# Fitting a nanobody to a Streptomyces flavin reductase family protein

An arginine in a target loop meets a tyrosine, an aspartate and a stretch of backbone from the starting nanobody. The target is a flavin reductase family protein from Streptomyces, and the site also includes a helix bearing glutamates and a hydrophobic patch on its strands. None of these binders has been made or assayed, so structures and outcomes alike are predictions.

Target sequence: MNTLISETVSTPAEVFAEAMSSLVSGVAAVTARTASGDPCGLLVSSICSYSAAPPSVLVAVDRSARSYDALLRAPEFGVHLLGADQQELARVFASRSDDKFGGRRWEWDGAVPRLAGSLVYLRCATSRIVEHGDHAVLIGEVASCGTAPGEPLVYFRRALDWRLDVG

Starting nanobody: QVQLQESGGGLVQAGGSLRLSCAASGTISSIVYMGWYRQAPGKEREFVAAITLGGYTNYADSVKGRFTISRDNAKNTVYLQMNSLKPEDTAVYYCAVDTNSGGEIAEFDYWGQGTQVTVSS

Predicted complex (target, then binder):
Amino acid sequence: MNTLISETVSTPAEVFAEAMSSLVSGVAAVTARTASGDPCGLLVSSICSYSAAPPSVLVAVDRSARSYDALLRAPEFGVHLLGADQQELARVFASRSDDKFGGRRWEWDGAVPRLAGSLVYLRCATSRIVEHGDHAVLIGEVASCGTAPGEPLVYFRRALDWRLDVG
Amino acid sequence: QVQLQESGGGLVQAGGSLRLSCAASGTISSIVYMGWYRQAPGKEREFVAAITLGGYTNYADSVKGRFTISRDNAKNTVYLQMNSLKPEDTAVYYCAVDTNSGGEIAEFDYWGQGTQVTVSS
């Protein structure tokens, strides 16, 4: 058996991260209102359907994320499952831009920033926060749900340029 | 913390080649993704290429077929072989690494100081 990738002196964290990059996922923009009343958000692959009774999701957020404090303190947050045509929105939400909301359509849905054009929009009330290690898990009870047609934005091997072949 | 040192930049005629290197040092226990960005004067920094620990690569469309990224995991060093260079490739090239492997999708978190590449017509 020939090894195409050299055996490396890699840490457990590096080996784990490489392995998990093969876990194909959808891509979500998660939004909230800050204490000062501004919109904020970040891009995650850590979104998961949690329960249908009641309708709920979870998301894991890194303590180092700029939106962390807002997400943990706000009573509500938005989840936007992104479509394949939203790569630019994804790039901006993954960036360190000071204004992720400028130049795009969005509106306040109560206290939640709602981005236009996503496959799925969920308005979530924070139900539980579990802080553990360098992350917190937010469990959100879904207060409303919007859907639209389209193909999903796919995250695989740290790339966002994949397209599903639905054949 | 991770410190990045680029080398290999310079002046080259159109059609020529350069090889950039970037060595990572410091606390490097979690470097999982290494890459190159570039920034021309007055323009925003743009993605060039990246490579995972396991060797999967991604390239910007503008450099596909001309540039090749590789890494030496034992040396924590990433390379960019740049062939068939065009004046449009003139920019400061930045090495970048990502140490974040959690559920956040974010731009790279450590950056080098940059190395100038100038392609004369």
């Amino acid at each position: 058996m020939n090894t195409l990738i050299s055996e490396t002196v890699s840490t457990p964290a590096e080996v784990f991260a490489e392995a998990m990059s093969s876990l194909v996922s959808g891509v979500a923009a998660v939004t909230a209102r800050t204490a000062s009343g501004d919109p904020c958000g970040l891009l995650v692959s850590s979104i998961c359907s949690y329960s249908a009774a009641p309708p709920s999701v979870l998301v894991a957020v890194d303590r180092s994320a700029r939106s962390y404090d807002a997400l943990l303190r706000a009573p509500e947050f938005g989840v936007h499952l992104l479509g394949a045509d939203q790569q630019e929105l994804a790039r901006v939400f993954a960036s360190r831009s000071d204004d992720k909301f400028g130049g795009r359509r969005w509106e306040w849905d109560g206290a939640v920033p709602r981005l236009a054009g996503s496959l799925v929009y969920l308005r979530c009330a924070t139900s539980r926060i579990v802080e553990h290690g360098d992350h917190a898990v937010l469990i959100g009870e879904v207060a409303s749900c919007g859907t639209a047609p389209g193909e999903p934005l796919v995250y695989f091997r740290r790339a966002l340029d994949w397209r599903l072949d639905v054949g | 913390q991770v410190q990045l040192q680029e080398s290999g930049g310079g002046l080259v005629q159109a059609g020529g080649s350069l090889r950039l290197s970037c060595a990572a040092s410091g606390t490097i226990s979690s470097i999982v993704y290494m890459g190159w960005y570039r920034q021309a004067p007055g323009k925003e920094r743009e993605f060039v290429a990246a490579i995972t620990l396991g060797g999967y690569t991604n390239y910007a469309d503008s450099v596909k077929g001309r540039f090749t990224i590789s890494r030496d995991n034992a040396k924590n060093t990433v390379y960019l072989q740049m062939n068939s260079l065009k004046p449009e490739d003139t920019a400061v090239y930045y090495c970048a690494v990502d140490t974040n492997s959690g559920g956040e999708i974010a731009e790279f978190d450590y950056w080098g100081q940059g190395t100038q590449v100038t392609v004369s017509s």

Numbering is sequential along each chain, without an antibody scheme. The arginine is target R158. Each step mutates the reference, meaning the best nanobody so far.

## Step 1: Y56→I

Binder Y56, in CDR2, lies against target R157 and hydrogen-bonds to it. Isoleucine here is predicted to destabilize the complex greatly, so the starting design remains the reference. The variant cannot be placed reliably, perhaps because a short, branched side chain offers arginine neither a flat ring nor a hydroxyl.

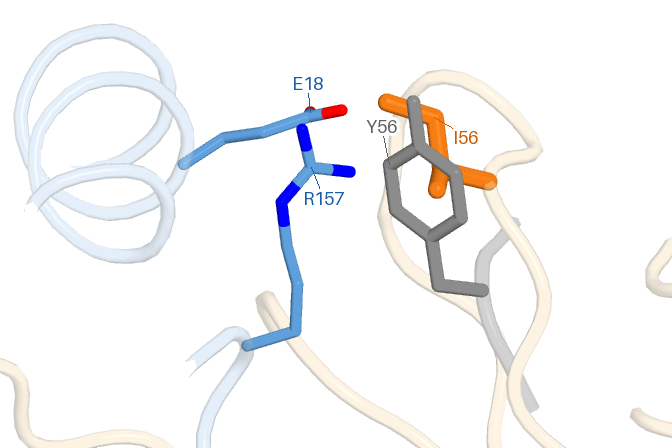
Y56→I beside target E18 and R157, with the old side chain gray, the new one orange and target residues blue. Here and below, any dashes link polar atoms that lie close in one sampled model; some don't hold up in repeat predictions, and the text doesn't count them.

## Step 2: L53→F

In CDR2, L53 touches E14 and E18 on the target helix, and its backbone hydrogen-bonds to E18. Predicted affinity rises sharply with phenylalanine, and this design becomes the reference. F53 keeps the E14 contact and the backbone bond, while binder Y56 now rests on E18. Some CDR1 contacts with target E14 and R158 disappear. The broader ring may cover the helix better, though the contacts alone hardly explain so large a gain.

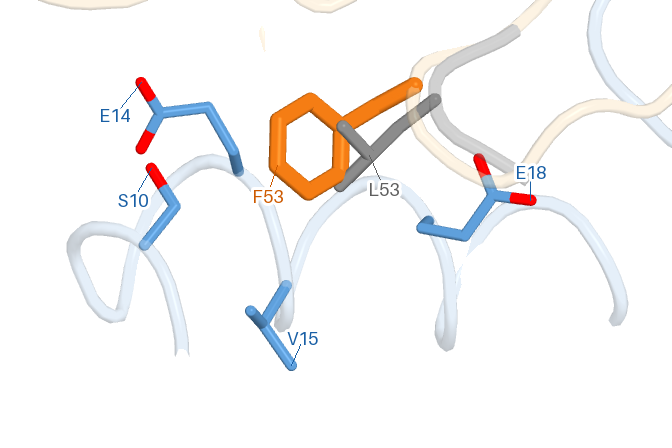
L53→F with target S10, E14, V15 and E18.

## Step 3: S29→G/Y56→K

S29 in CDR1 only grazes target E14, while binder Y56 leans on target E18 and R157. The double mutant scores far below the reference and is dropped. G29 has no lasting contact. K56 stays against R157 and forms a salt bridge with E18, but binder F53 loses its backbone bond to that glutamate. A charge pair may be a poor substitute for ring packing, although the glycine could also contribute.

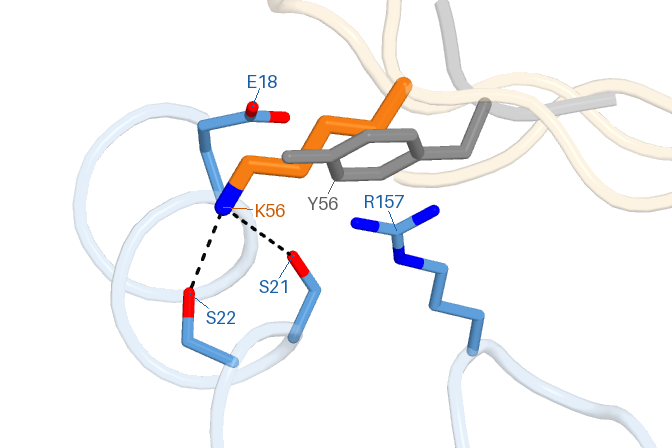
Y56→K with target E18, S21, S22 and R157.

## Step 4: V32→Y/S101→P

V32 in CDR1 sits against target A17, which S101 in CDR3 just brushes. The modelled interaction gets stronger, and both mutations are carried forward.

Y32 spans target E14, A17 and R158, whereas P101 makes only glancing contact. Binder S30 gains a hydrogen bond to E14, and binder N58 reaches target A159 and D161, while CDR3 gives up hydrogen bonds to the backbones of target S45 and R96. A tyrosine bridging helix and loop is a plausible cause, but proline may also stiffen CDR3, and the effects cannot be separated.

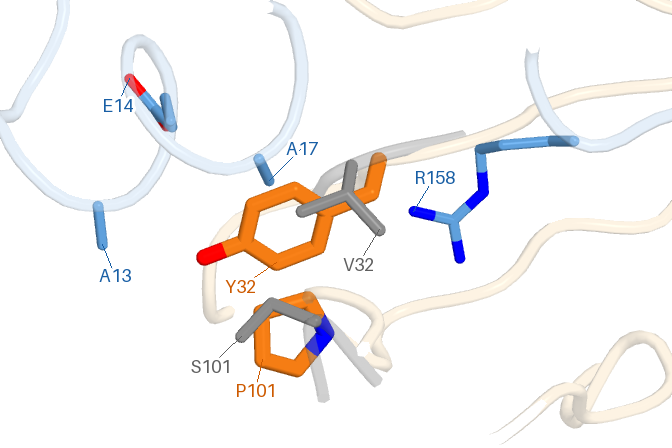
V32→Y/S101→P with target A13, E14, A17 and R158.

## Step 5: Y56→R

Binder Y56 now contacts target E18 and R157, with a hydrogen bond to the latter. Arginine makes predicted affinity fall steeply, and tyrosine stays. No dependable binding geometry emerges. A positive charge might suit E18, but it would also sit beside the positive R157, so a neutral ring probably fits between them better.

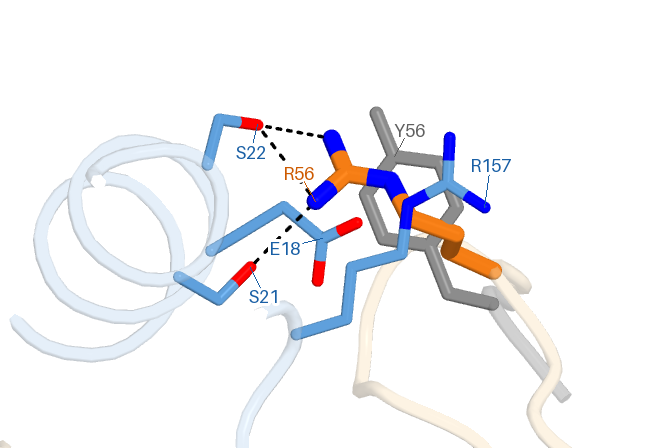
Y56→R with target E18, S21, S22 and R157.

## Step 6: I105→D

I105 in CDR3 nestles among target V27, L43, V44, S45 and Y155, and its backbone pairs with that of L43. With aspartate, the modelled interaction gets much weaker, and the mutation is discarded. The variant's position on the target is uncertain. The likely cost is stripping water from a carboxylate to place it in a largely hydrophobic patch.

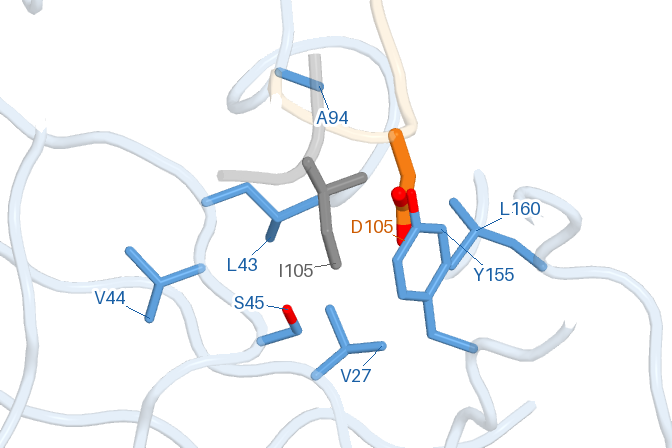
I105→D laid onto the reference pose, with target V27, L43, V44, S45 and Y155.

## Step 7: Y33→I

Y33 in CDR1 rests against target R158. The isoleucine variant scores below the reference and is not kept. I33 still touches R158, and binder G103 regains its backbone pairing with target S45, but binder E104 and E107 lose their packing against target D62 and A94, respectively. Branching close to the backbone may shift how the loops sit, though the local contacts show no clear cause.

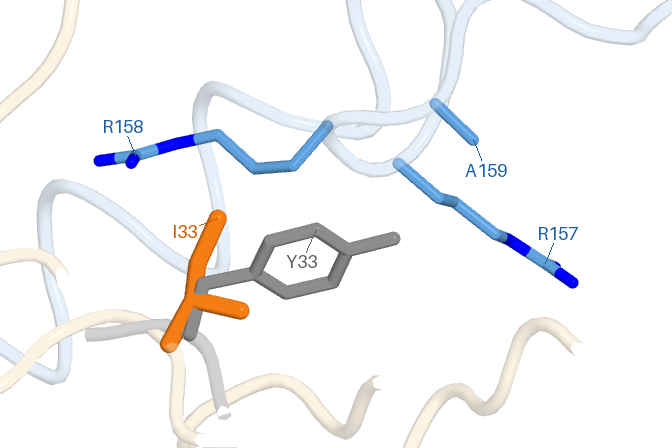
Y33→I with target R157, R158 and A159.

## Step 8: N100→L/A106→S

Both positions are in CDR3, where the N100 backbone hydrogen-bonds to target R158 and A106 lightly touches target A94. Together the mutations are predicted to destabilize the complex severely, so the reference stands. L100 loses the R158 bond and merely skims target A13, while S106 stays marginal. Binder T52 also slips off R158. Disturbed contacts around the arginine may be responsible, but neither mutation is tested alone.

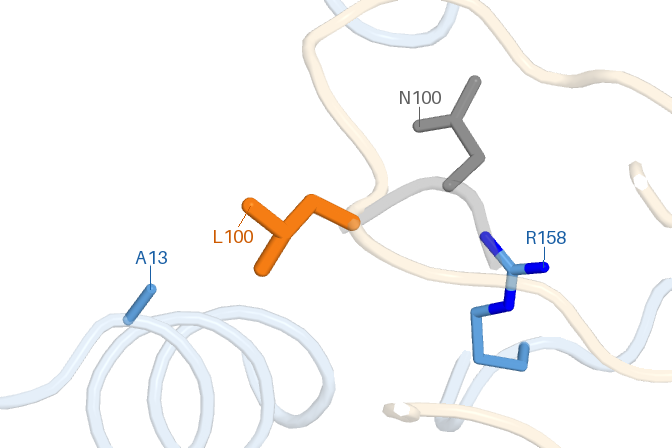
N100→L with target A13 and R158.

## Step 9: F53→R

Binder F53 lies over target S10 and E14. Predicted affinity falls a long way with arginine, and F53 is retained. The variant has no trustworthy placement, despite the nearby glutamates. This suggests that the position needs nonpolar packing, which leucine and phenylalanine both offer, more than an opposite charge.

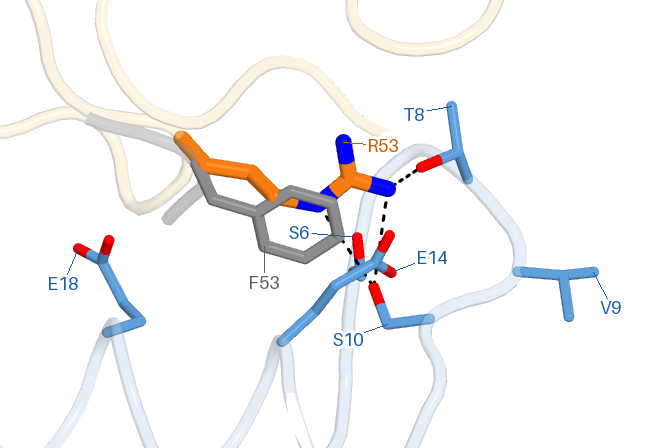
F53→R with target residues including S10, E14 and E18.

## Step 10: Y32→R

Binder Y32 reaches across target E14, A17 and R158. Arginine scores far below the reference, which is unchanged. The bound arrangement is unresolved, but any attraction to E14 could be outweighed by repulsion from R158 and loss of the ring.

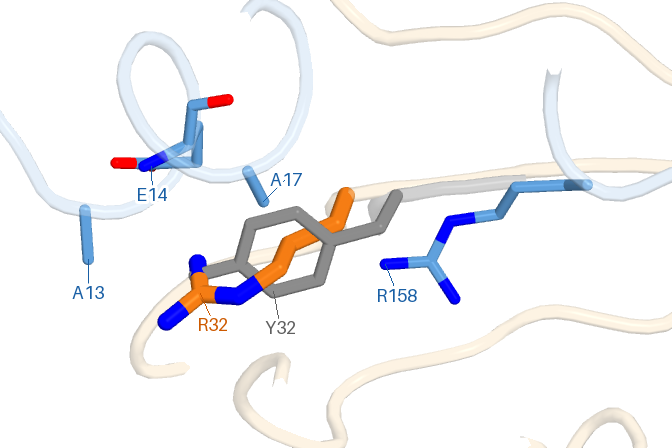
Y32→R with target A13, E14, A17 and R158.

## Step 11: Y32→L/Y56→G

Each of these binder tyrosines touches a target glutamate and arginine: E14 and R158 for Y32, and E18 and R157 for Y56. Replacing both makes the modelled interaction far weaker, and neither change is kept. There is no reliable complex to inspect. Lost aromatic surface is a reasonable explanation, but position 56 is sensitive on its own, so leucine's share is unknown.

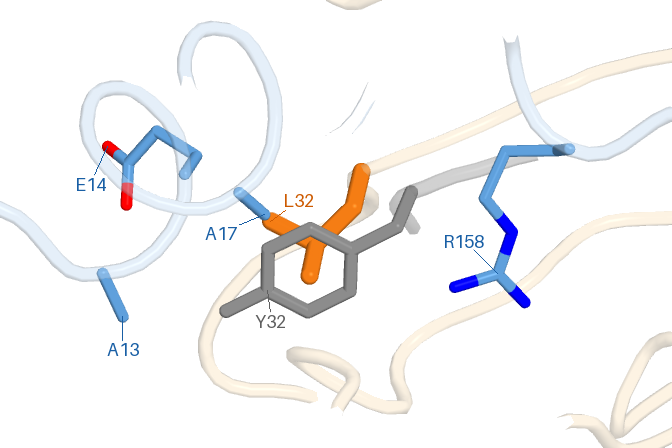
Y32→L with target A13, E14, A17 and R158.

## Step 12: Y33→Q

Binder Y33 still has target R158 as its packing partner. Glutamine is predicted to stabilize the complex and joins the reference.

Q33 keeps the R158 contact. Binder Y32 extends to target A13, and binder G103 and E107 recover hydrogen bonds to the backbones of target S45 and R96. Contacts with target S10, D62 and D161 are lost. Glutamine is slimmer than tyrosine and more flexible than isoleucine, which may let the neighboring loops settle.

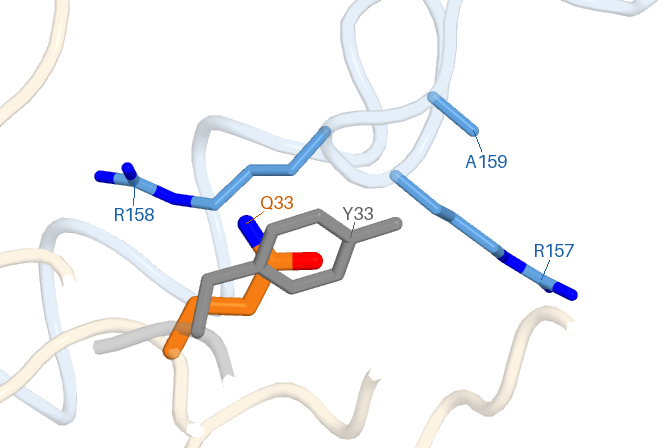
Y33→Q with target R157, R158 and A159.

## Step 13: P101→I/I105→S

In CDR3, the P101 backbone now hydrogen-bonds to target R158, and I105 covers the patch around target L43. Predicted affinity falls heavily, and the pair is set aside. The variant finds no convincing placement. Serine probably leaves the hydrophobic patch uncovered, consistent with the aspartate result, although removing proline may add to the loss.

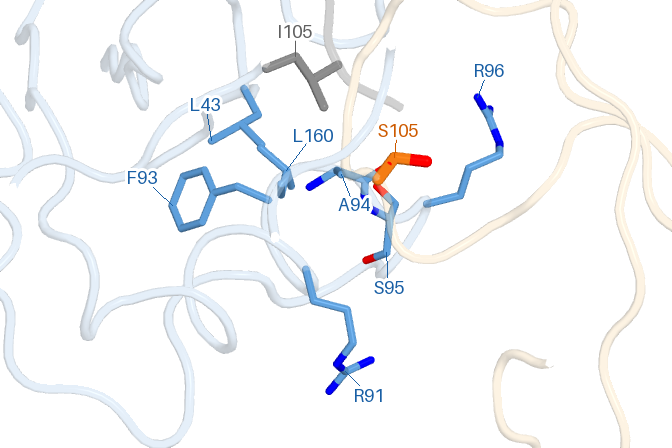
I105→S laid onto the reference pose, with target L43, F93, A94 and L160.

## Step 14: Y32→E

Binder Y32 contacts target A13, E14, A17 and R158. Glutamate is predicted to destabilize the complex greatly, so tyrosine remains. E32 touches only R158, without a salt bridge, and binder S30 loses its hydrogen bond to E14. Repulsion from E14 may contribute, but since both charges fare badly here, the missing ring is the likelier common cause.

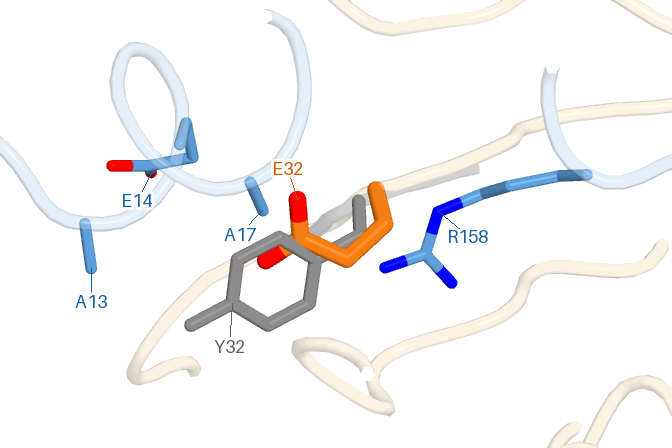
Y32→E with target A13, E14, A17 and R158.

## Step 15: D98→S

D98 in CDR3 forms a salt bridge with target R158. The serine variant scores about level with the reference, which keeps D98. S98 scarcely reaches the arginine. The bridge apparently adds little overall, perhaps because its attraction is offset by the cost of desolvating the charges.

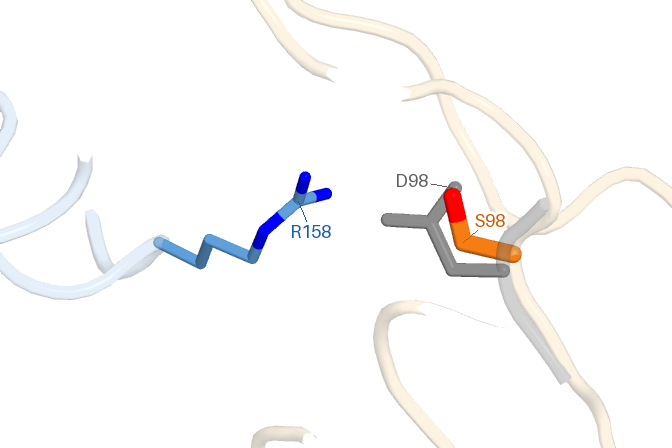
D98→S with target R158.

## The design with V32→Y/Y33→Q/L53→F/S101→P

The best design is the reference from step 12. Its predicted affinity is far above that of the starting nanobody, and its interface is modelled with confidence.

Final nanobody: QVQLQESGGGLVQAGGSLRLSCAASGTISSIYQMGWYRQAPGKEREFVAAITFGGYTNYADSVKGRFTISRDNAKNTVYLQMNSLKPEDTAVYYCAVDTNPGGEIAEFDYWGQGTQVTVSS

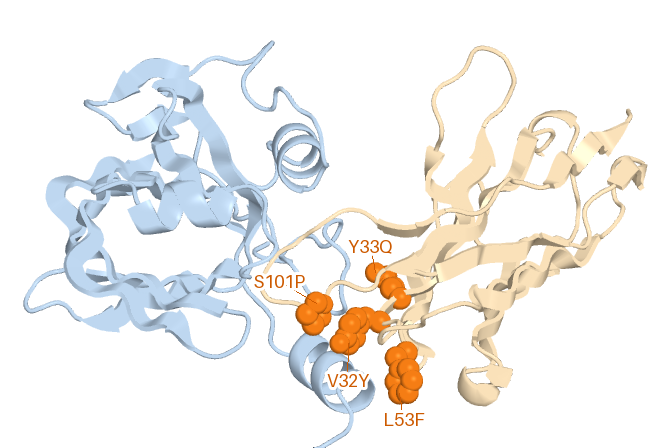
The whole final complex, with the target pale blue, the binder pale orange and side chains that differ from the start as orange spheres.

## What this target wants from a binder

The predictions favor neutral aromatic side chains along the target helix: binder Y32 between E14 and R158, F53 against E14, and Y56 between E18 and R157. They also favor a hydrophobic residue at binder 105, where isoleucine covers target V27, L43, V44 and Y155. Hydrogen bonds frame this packing, from CDR2 to target E18 and from the CDR3 backbone to target L43, S45, S46, A94 and R158.

Beside target R158, the predictions prefer glutamine at binder 33 to tyrosine, and tyrosine to isoleucine, while the salt bridge from binder D98 appears dispensable. Binder N100 and P101 are sensible to keep, though the evidence comes only from paired mutations.

The changes to avoid are removing the ring at binder 56 and placing a charge at 32, 53, 56 or 105. Although the site is rich in glutamate and arginine, every charged replacement tried at those positions comes with much lower predicted affinity.